# Changing an antibody Fv against a pim-2-like kinase

The target is serine/threonine-protein kinase pim-2-like, from Scleractinia.

Target sequence: MTPFPGAKIYSAPEALTGNQTVKVDVYSFGVLLCEICIGKLPDPERRTQQVFMVTNRVIRALIRGCLHPDPTARPSMADIIRELEKGV

Starting Fv, numbered sequentially along each chain: VH: QVQLVQSGAEVKKPGSSVKVSCKASGGTFSYDIISWVRQAPGQGLEWMGGIDLEFGKINYAQKFQGRVTITADESTSTAYMELSSLRSEDTAVYYCARFQELPIEDGGDAVLVMGIWGQGTTVTVSS VL: QSALTQPASVSASPGQSITISCTGTSSDDLEYEDVSWYQQHPGKAPKLLIFDDSDRPSGVSHRFSGSKSGNTASLTISGLQAEDEADYYCASDPEAPPSVFGTGTKVTVL

The predicted pose of the binder on its target:
């Protein structure tokens, strides 16, 4: 994971807890992981059905977390790695 | 009104086959996921298999692998379940169920759940 | 195929609350699954009561509530009424589209 351009000045605590740029990448990872699992191109209008097709229960739960509409509810990269180790 | 209408009761001899139909109305059949669930007298619900029409995926419960065939006819919006080599233990009510996309409370997210059920088809296997 | 474990029966008097448990056969079955609950009156098809562990479809009474902690899901029926006498099944979808049902619980209203 590369740092964002121009980043590096830590701001107020709420900015540190937001991590919204990282959480955008988490969402994209969830979409990619789903594509890998089901072998189908992502279709945003069929998201629920595509995620439902993921057969590994641990991986499906992780994908649902990554795709959570609220960025603050999405897992961290450390959480993602931990869950992938369980599902494999 | 029932959105899934199943074929009528059947009486079969051991060793024969039965094919139950499940006609869907409402929605778009080519996007449907249909499961088949049976219930022997006095017993619980038992998932037999299912078909995802949009993605062309068919799964069978291991117990029924080799005896059950699930098909669908999009032109009539009808799913079928055929169970072969019938035994007396196959006497049951056979249900089809359609997955329904339901929104969850936290908004923006939804899940698929077997929310729509047919009326059931009684199959009796006796000599 | 693994069935989810439920008590065979639960009974209580009208107005009381009951809780029906639903446990996976291995320690992690339900942690990663959406659990649903179905009510079935004699001679009728199952009716969806709860989905996604705790959500109610439109038209289902708030007397029915669901929860999940780890590998155990629970259905609570508060303010028990005679009409609640039925069989209750939990279900999960460990592999799409396959579903796994619980063993079923007969609720008797005394």
């Amino acid at each position: 994971m590369t740092p964002f351009p121009g980043a590096k000045i830590y701001s107020a605590p709420e900015a540190l807890t937001g991590n919204q740029t990282v959480k955008v990448d988490v969402y994209s990872f969830g979409v990619l992981l789903c594509e890998i699992c089901i072998g189908k191109l992502p279709d945003p209008e069929r998201r629920t059905q595509q995620v439902f097709m993921v057969t590994n229960r641990v991986i499906r739960a992780l994908i649902r977390g990554c795709l959570h509409p609220d960025p603050t509810a999405r897992p961290s990269m450390a959480d993602i790695i931990r869950e992938l180790e369980k599902g494999v | 009104q029932v959105q899934l209408v199943q074929s009528g009761a059947e009486v079969k001899k051991p060793g024969s086959s039965v094919k139950v139909s499940c006609k869907a109305s409402g929605g778009t059949f080519s996007y449907d996921i249909i499961s088949w669930v049976r219930q022997a007298p006095g017993q619980g619900l038992e998932w037999m298999g299912g078909i995802d029409l949009e993605f062309g995926k068919i799964n069978y419960a291991q117990k029924f692998q080799g005896r059950v065939t699930i098909t669908a006819d999009e032109s009539t919006s009808t799913a079928y379940m055929e169970l072969s080599s019938l035994r007396s233990e196959d006497t049951a009510v056979y249900y089809c169920a359609r997955f329904q996309e339901l929104p969850i409370e936290d908004g923006g997210d939804a899940v698929l759940v077997m929310g729509i059920w047919g009326q059931g088809t009684t199959v009796t296997v006796s000599s | 195929q693994s069935a989810l474990t439920q008590p065979a029966s639960v009974s209580a008097s009208p107005g009381q609350s009951i809780t029906i448990s639903c446990t996976g056969t291995s320690s992690d079955d339900l942690e990663y699954e959406d659990v649903s609950w179905y009510q079935q009156h004699p001679g009728k098809a199952p009716k969806l009561l709860i989905f996604d562990d705790s959500d109610r479809p439109s038209g289902v009474s708030h007397r029915f509530s669901g929860s999940k902690s780890g590998n155990t899901a629970s259905l609570t029926i508060s303010g028990l009424q005679a009409e609640d006498e039925a069989d209750y099944y939990c279900a999960s979808d460990p592999e799409a589209p396959p579903s796994v049902f619980g063993t079923g619980t007969k609720v008797t209203v005394l």

Every structure and effect on binding described here comes from computation, not experiment.

## Heavy E54Q and G107T

Are heavy E54Q and G107T predicted to undermine what the parent, the best design so far, does well?

Yes, and the candidate has no reliable pose. Neutral glutamine cannot keep heavy E54's salt bridge with target R46. That is a plausible cause, although the change at heavy G107, which grazes target P69, may contribute.

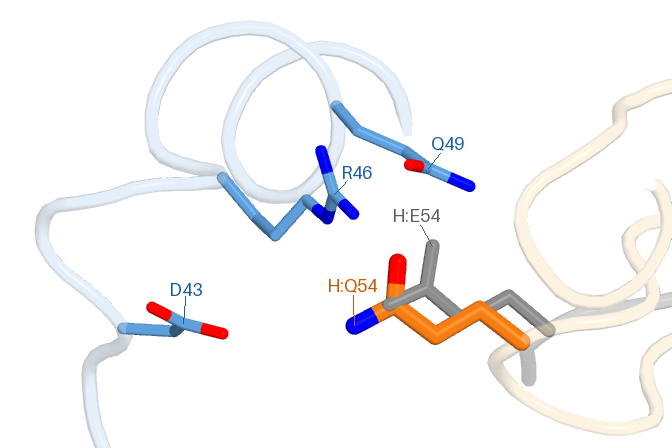
Heavy E54Q, with the old side chain gray, the new one orange, and target D43, R46 and Q49 blue. Only one of the repeated predictions is pictured each time, with dashes for its possible hydrogen bonds; the description keeps to bonds found in a majority of the models.

## Heavy Y31R and F55M, light Y32A and E95S

Is this candidate a poorer predicted binder than the parent?

Yes, and its placement is uncertain. In the parent, heavy Y31 lies against target R46, heavy F55 against target K40 and M53, and light Y32 against target R57, V58 and A61; light E95 is peripheral. Removing three rings probably sacrifices packing, but no single change can be blamed.

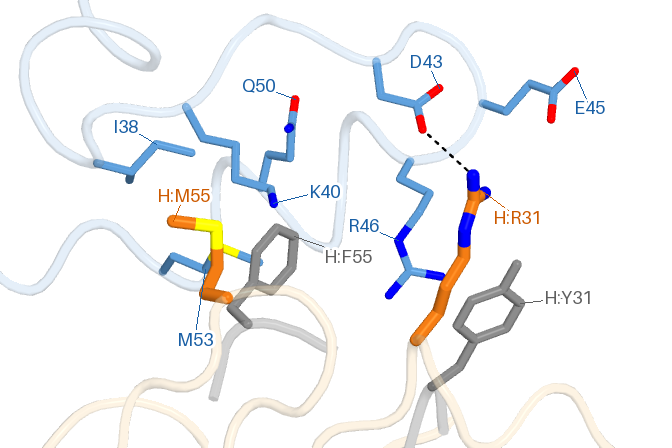
Heavy F55M and Y31R, with target K40, R46 and M53.

## Heavy F55L

In which direction does heavy F55L push predicted binding?

Downward. No dependable pose emerges, but since leucine is also hydrophobic, target K40 and M53 may prefer a broad, flat ring at this CDR-H2 position.

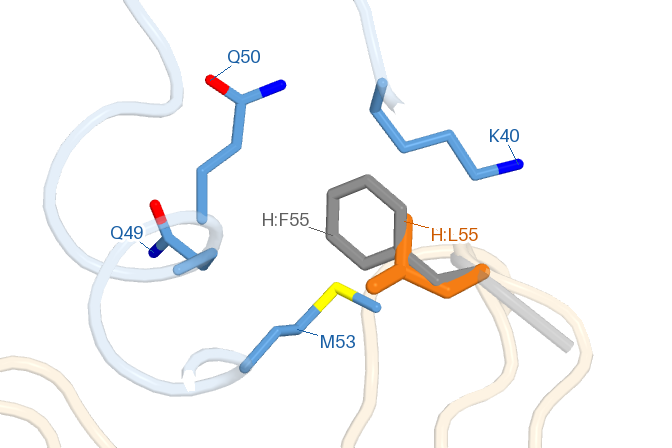
Heavy F55L overlaid on the parent's pose, with target K40, Q49, Q50 and M53.

## Light Y32H

Is light Y32H expected to weaken binding?

Yes, weaker binding is predicted. Besides packing, this CDR-L1 tyrosine hydrogen-bonds to target K86. The shorter histidine may fail to do both, though the candidate's contacts are unresolved.

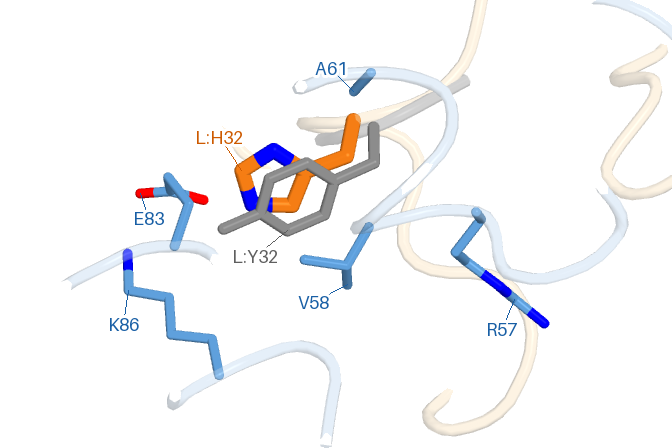
Light Y32H overlaid on the parent's pose, with target R57, V58, A61 and K86.

## Heavy F99V, I104F, G108S and V111Y

Do these CDR-H3 changes undermine the parent's modelled binding?

Yes, and they leave the pose in doubt. Heavy F99 rests on target F52 in the parent, while the other three only skim the target. Either shrinking that ring to valine or crowding the margin with new aromatics could be responsible.

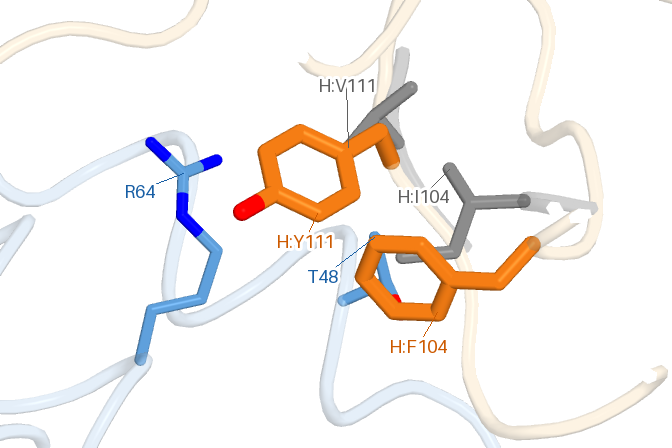
Heavy V111Y and I104F, with target T48 and R64.

## Light E33D

Is the light E33D candidate predicted to be a poorer binder?

No, a better one, and it becomes the parent. Glutamate packs against target R57 and forms salt bridges with it and target R60. Aspartate here keeps only the R57 bridge, but light D28 gains one to the same arginine. The shorter acid may let CDR-L1 gather its charges more closely around it.

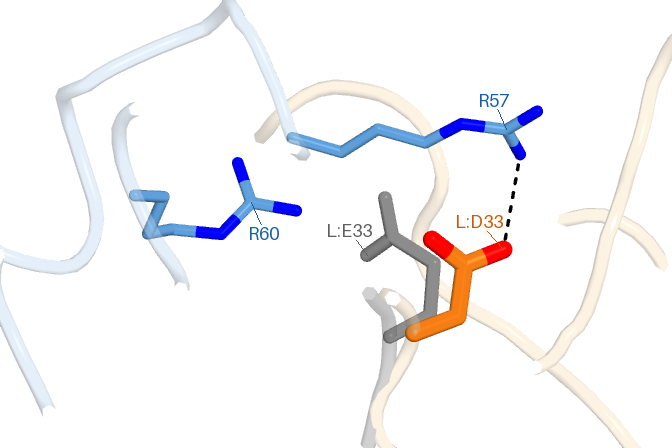
Light E33D, with target R57 and R60.

## Heavy K57I and A110S

Which way do heavy K57I and A110S move computed binding?

Downward. In the parent, heavy K57 brushes target M53 and T55, and heavy A110 makes a backbone hydrogen bond to target T48. Serine could in principle keep that bond, and without a trustworthy pose the decline is unexplained.

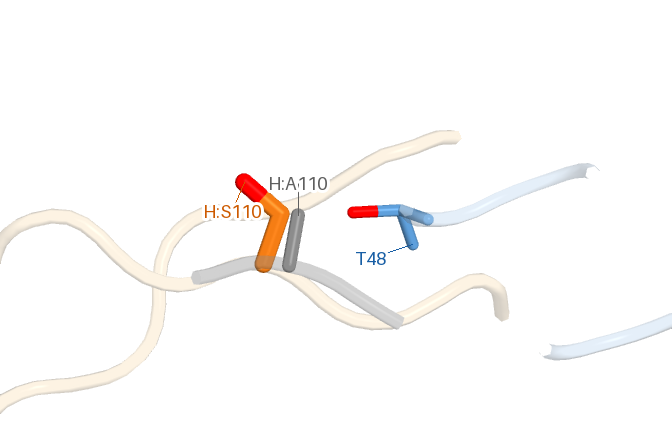
Heavy A110S, with target T48.

## Heavy Y31R and D52S

Is the candidate with heavy Y31R and D52S expected to bind less well than the parent?

No, better binding is predicted, and both changes carry forward. Heavy S52 settles against target M53, which the aspartate hardly reaches; a small neutral residue plausibly suits methionine better. Heavy R31 keeps the tyrosine's packing with target R46 despite their like charges, and heavy F55 adds contact with target Q49.

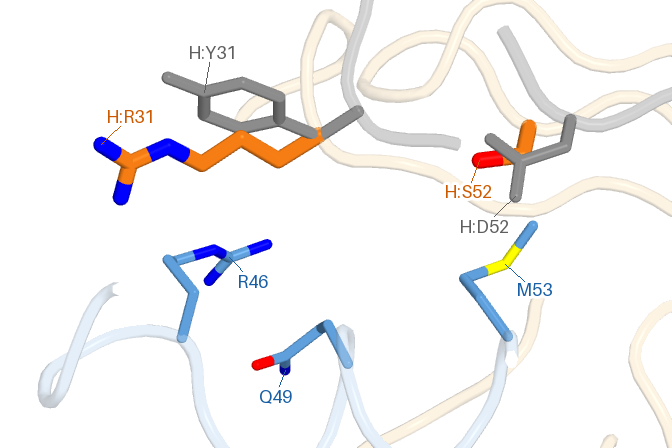
Heavy Y31R and D52S, with target R46, Q49 and M53.

## Heavy R31Y and L112F

Are heavy R31Y and L112F predicted to undercut the parent?

Yes. The restored tyrosine still meets target R46, and heavy F112, like leucine, meets target T48, Q49 and F52. However, heavy S52 loses target M53. Either change might shift how the heavy chain sits.

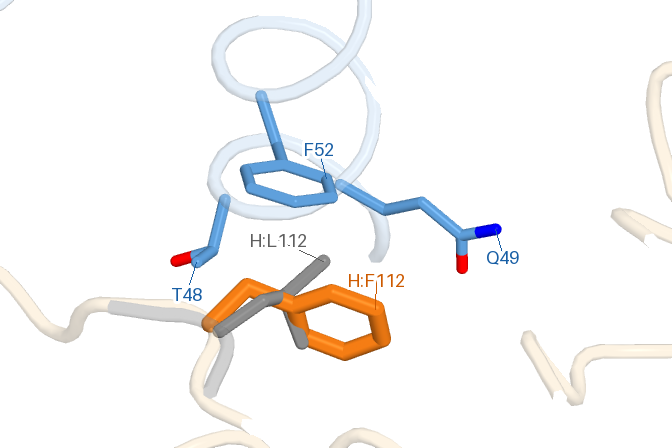
Heavy L112F, with target T48, Q49 and F52.

## Heavy R31Q, light Y32K, E95R and P97L

Is this candidate a poorer modelled binder?

No, it is about equivalent, so the parent stays. Heavy Q31 contacts target R46 without the like charge, and light K32 trades packing with target V58 for a salt bridge to target E83. Light R95 and L97 make only glancing contact. Gains and losses may cancel.

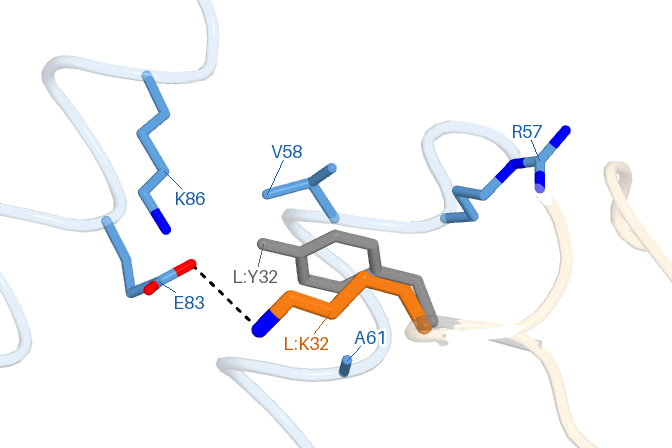
Light Y32K, with target R57, V58, A61 and E83.

## Heavy G107S

In which direction does heavy G107S push predicted binding?

Upward, giving a new parent. Glycine grazes target P69, and serine grazes target H68 as well, which hardly explains the gain. Serine may restrain the flexible CDR-H3 loop.

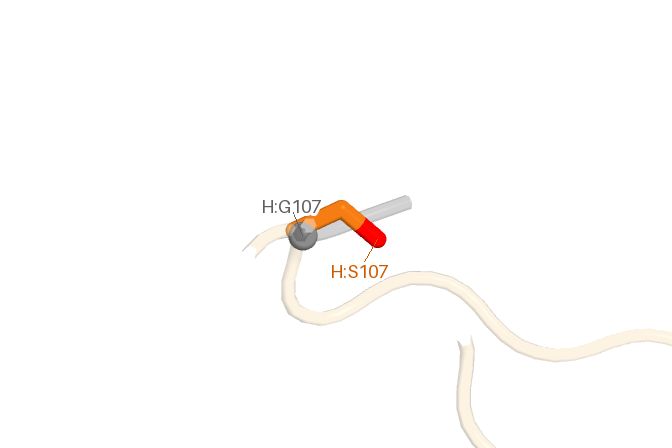
Heavy G107S, with no target residue near enough to draw.

## Heavy E54W, light Y32H

Would this candidate be expected to bind less well than the parent?

Yes, far weaker binding is predicted. Heavy W54 lies against target R46, Q49 and Q50 but forfeits the salt bridge, and heavy K57 loses its packing with target M53. Light H32 retains contact with target R57 and V58. The missing charge pair probably matters, but light Y32H is also unfavorable alone.

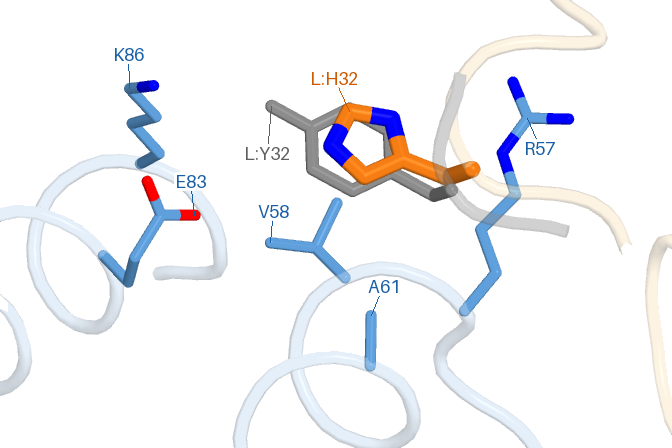
Light Y32H, with target R57, V58, A61 and K86.

## Heavy G108D, light D93Y

Do heavy G108D and light D93Y undermine computed binding?

No, the candidate roughly keeps pace, and the parent remains. Heavy D108 makes fuller contact with target P69 than glycine does. Light Y93 reaches target F52 while keeping the backbone hydrogen bond to target R60. Added contact evidently need not improve a prediction.

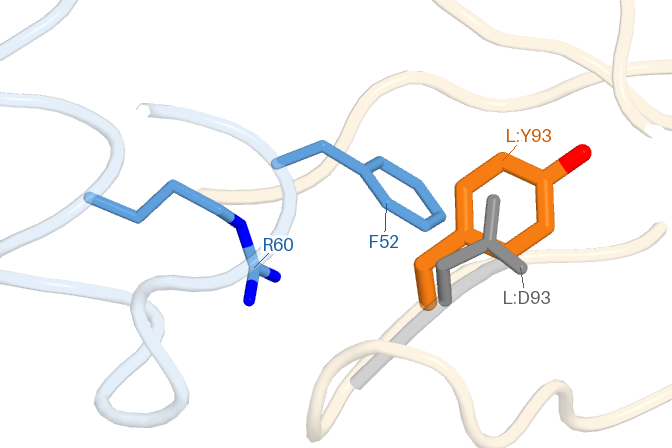
Light D93Y, with target F52 and R60.

## Heavy F55N, light P97L

Is this candidate a poorer predicted binder?

Yes, much poorer. Heavy F55 spans target K40, Q49, Q50 and M53, whereas the small, polar asparagine only brushes K40 and M53. Heavy K57 also loses target M53. Light L97 skims target F52, where proline has no lasting contact. Losing the ring is the likelier cause, consistent with heavy F55L.

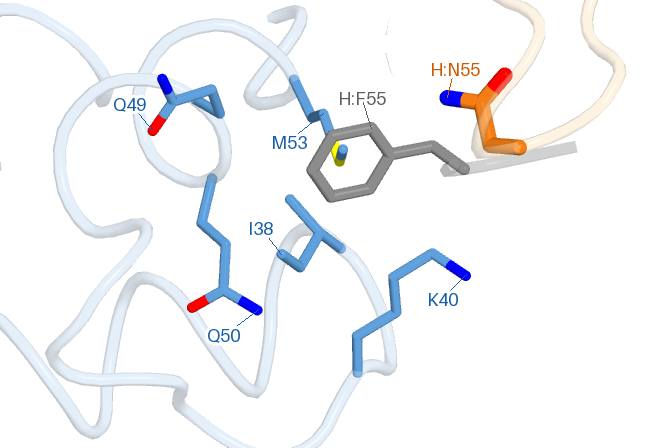
Heavy F55N, with target K40, Q49, Q50 and M53.

## Light D34E, D55E, D93K and A96Q

Which way do these light-chain changes move modelled binding?

Upward, and all are kept. The longer light E34 preserves the salt bridge with target R64 and adds packing. Light K93 retains the backbone hydrogen bond to target R60, lies against target F52 and R60, and hydrogen-bonds to the F52 backbone. Light Q96 gives up alanine's contacts with target F52 and M53, while light position 55 has no stable contact either way. The gains seemingly outweigh both that loss and placing lysine beside arginine, though no change is tested alone.

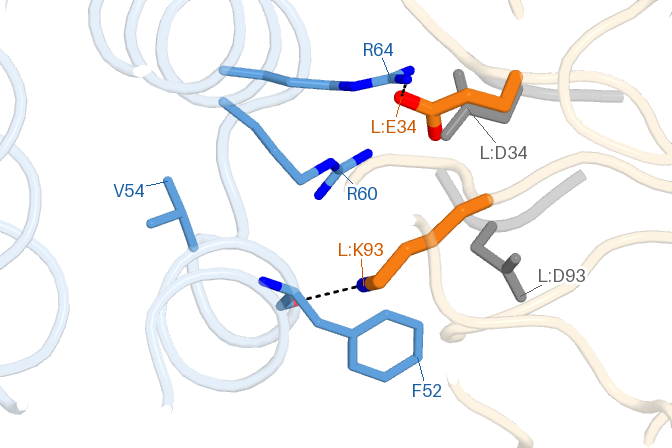
Light D93K and D34E, with target F52, V54, R60 and R64.

## The resulting design

The best design combines heavy Y31R, D52S and G107S with light E33D, D34E, D55E, D93K and A96Q. Its interface is confidently modelled, and it is predicted to bind far better than the start.

Final sequence: VH: QVQLVQSGAEVKKPGSSVKVSCKASGGTFSRDIISWVRQAPGQGLEWMGGISLEFGKINYAQKFQGRVTITADESTSTAYMELSSLRSEDTAVYYCARFQELPIEDSGDAVLVMGIWGQGTTVTVSS VL: QSALTQPASVSASPGQSITISCTGTSSDDLEYDEVSWYQQHPGKAPKLLIFDDSERPSGVSHRFSGSKSGNTASLTISGLQAEDEADYYCASKPEQPPSVFGTGTKVTVL

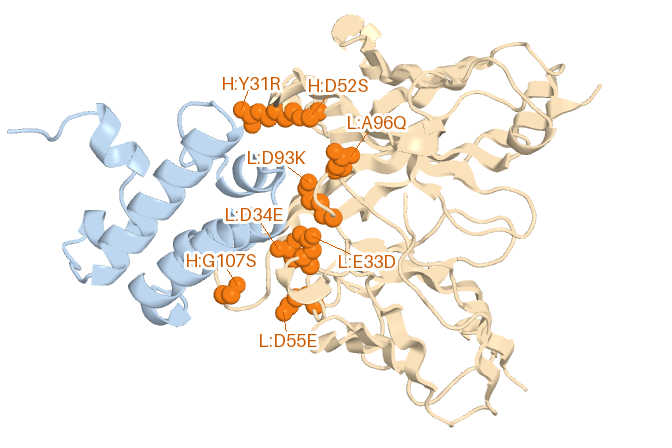
The final complex, with the target pale blue, the binder pale orange and changed side chains as orange spheres.

## What this target wants

The predictions favor acids facing the target's arginines. Heavy E54 pairs with target R46, light D28 and D33 with target R57, and light E34, light D52 and heavy D109 with target R64. In the final model, light D33 also reaches target R60. Length matters too, since aspartate outperforms glutamate at light 33.

They also favor hydrophobic packing: heavy I33, F99 and L112 around target F52, and the heavy F55 ring on target M53, alongside the small, neutral heavy S52. Heavy E101 supplies hydrogen bonds to target T48 and Q49, light Y32 and K93 combine packing with hydrogen bonding, and serine is preferred to glycine at heavy 107.

The predictions argue against giving up the heavy F55 ring or placing histidine at light 32. Removing the heavy E54 charge, shrinking heavy F99 and enlarging heavy L112 also look unfavorable, although that evidence comes only from combined changes.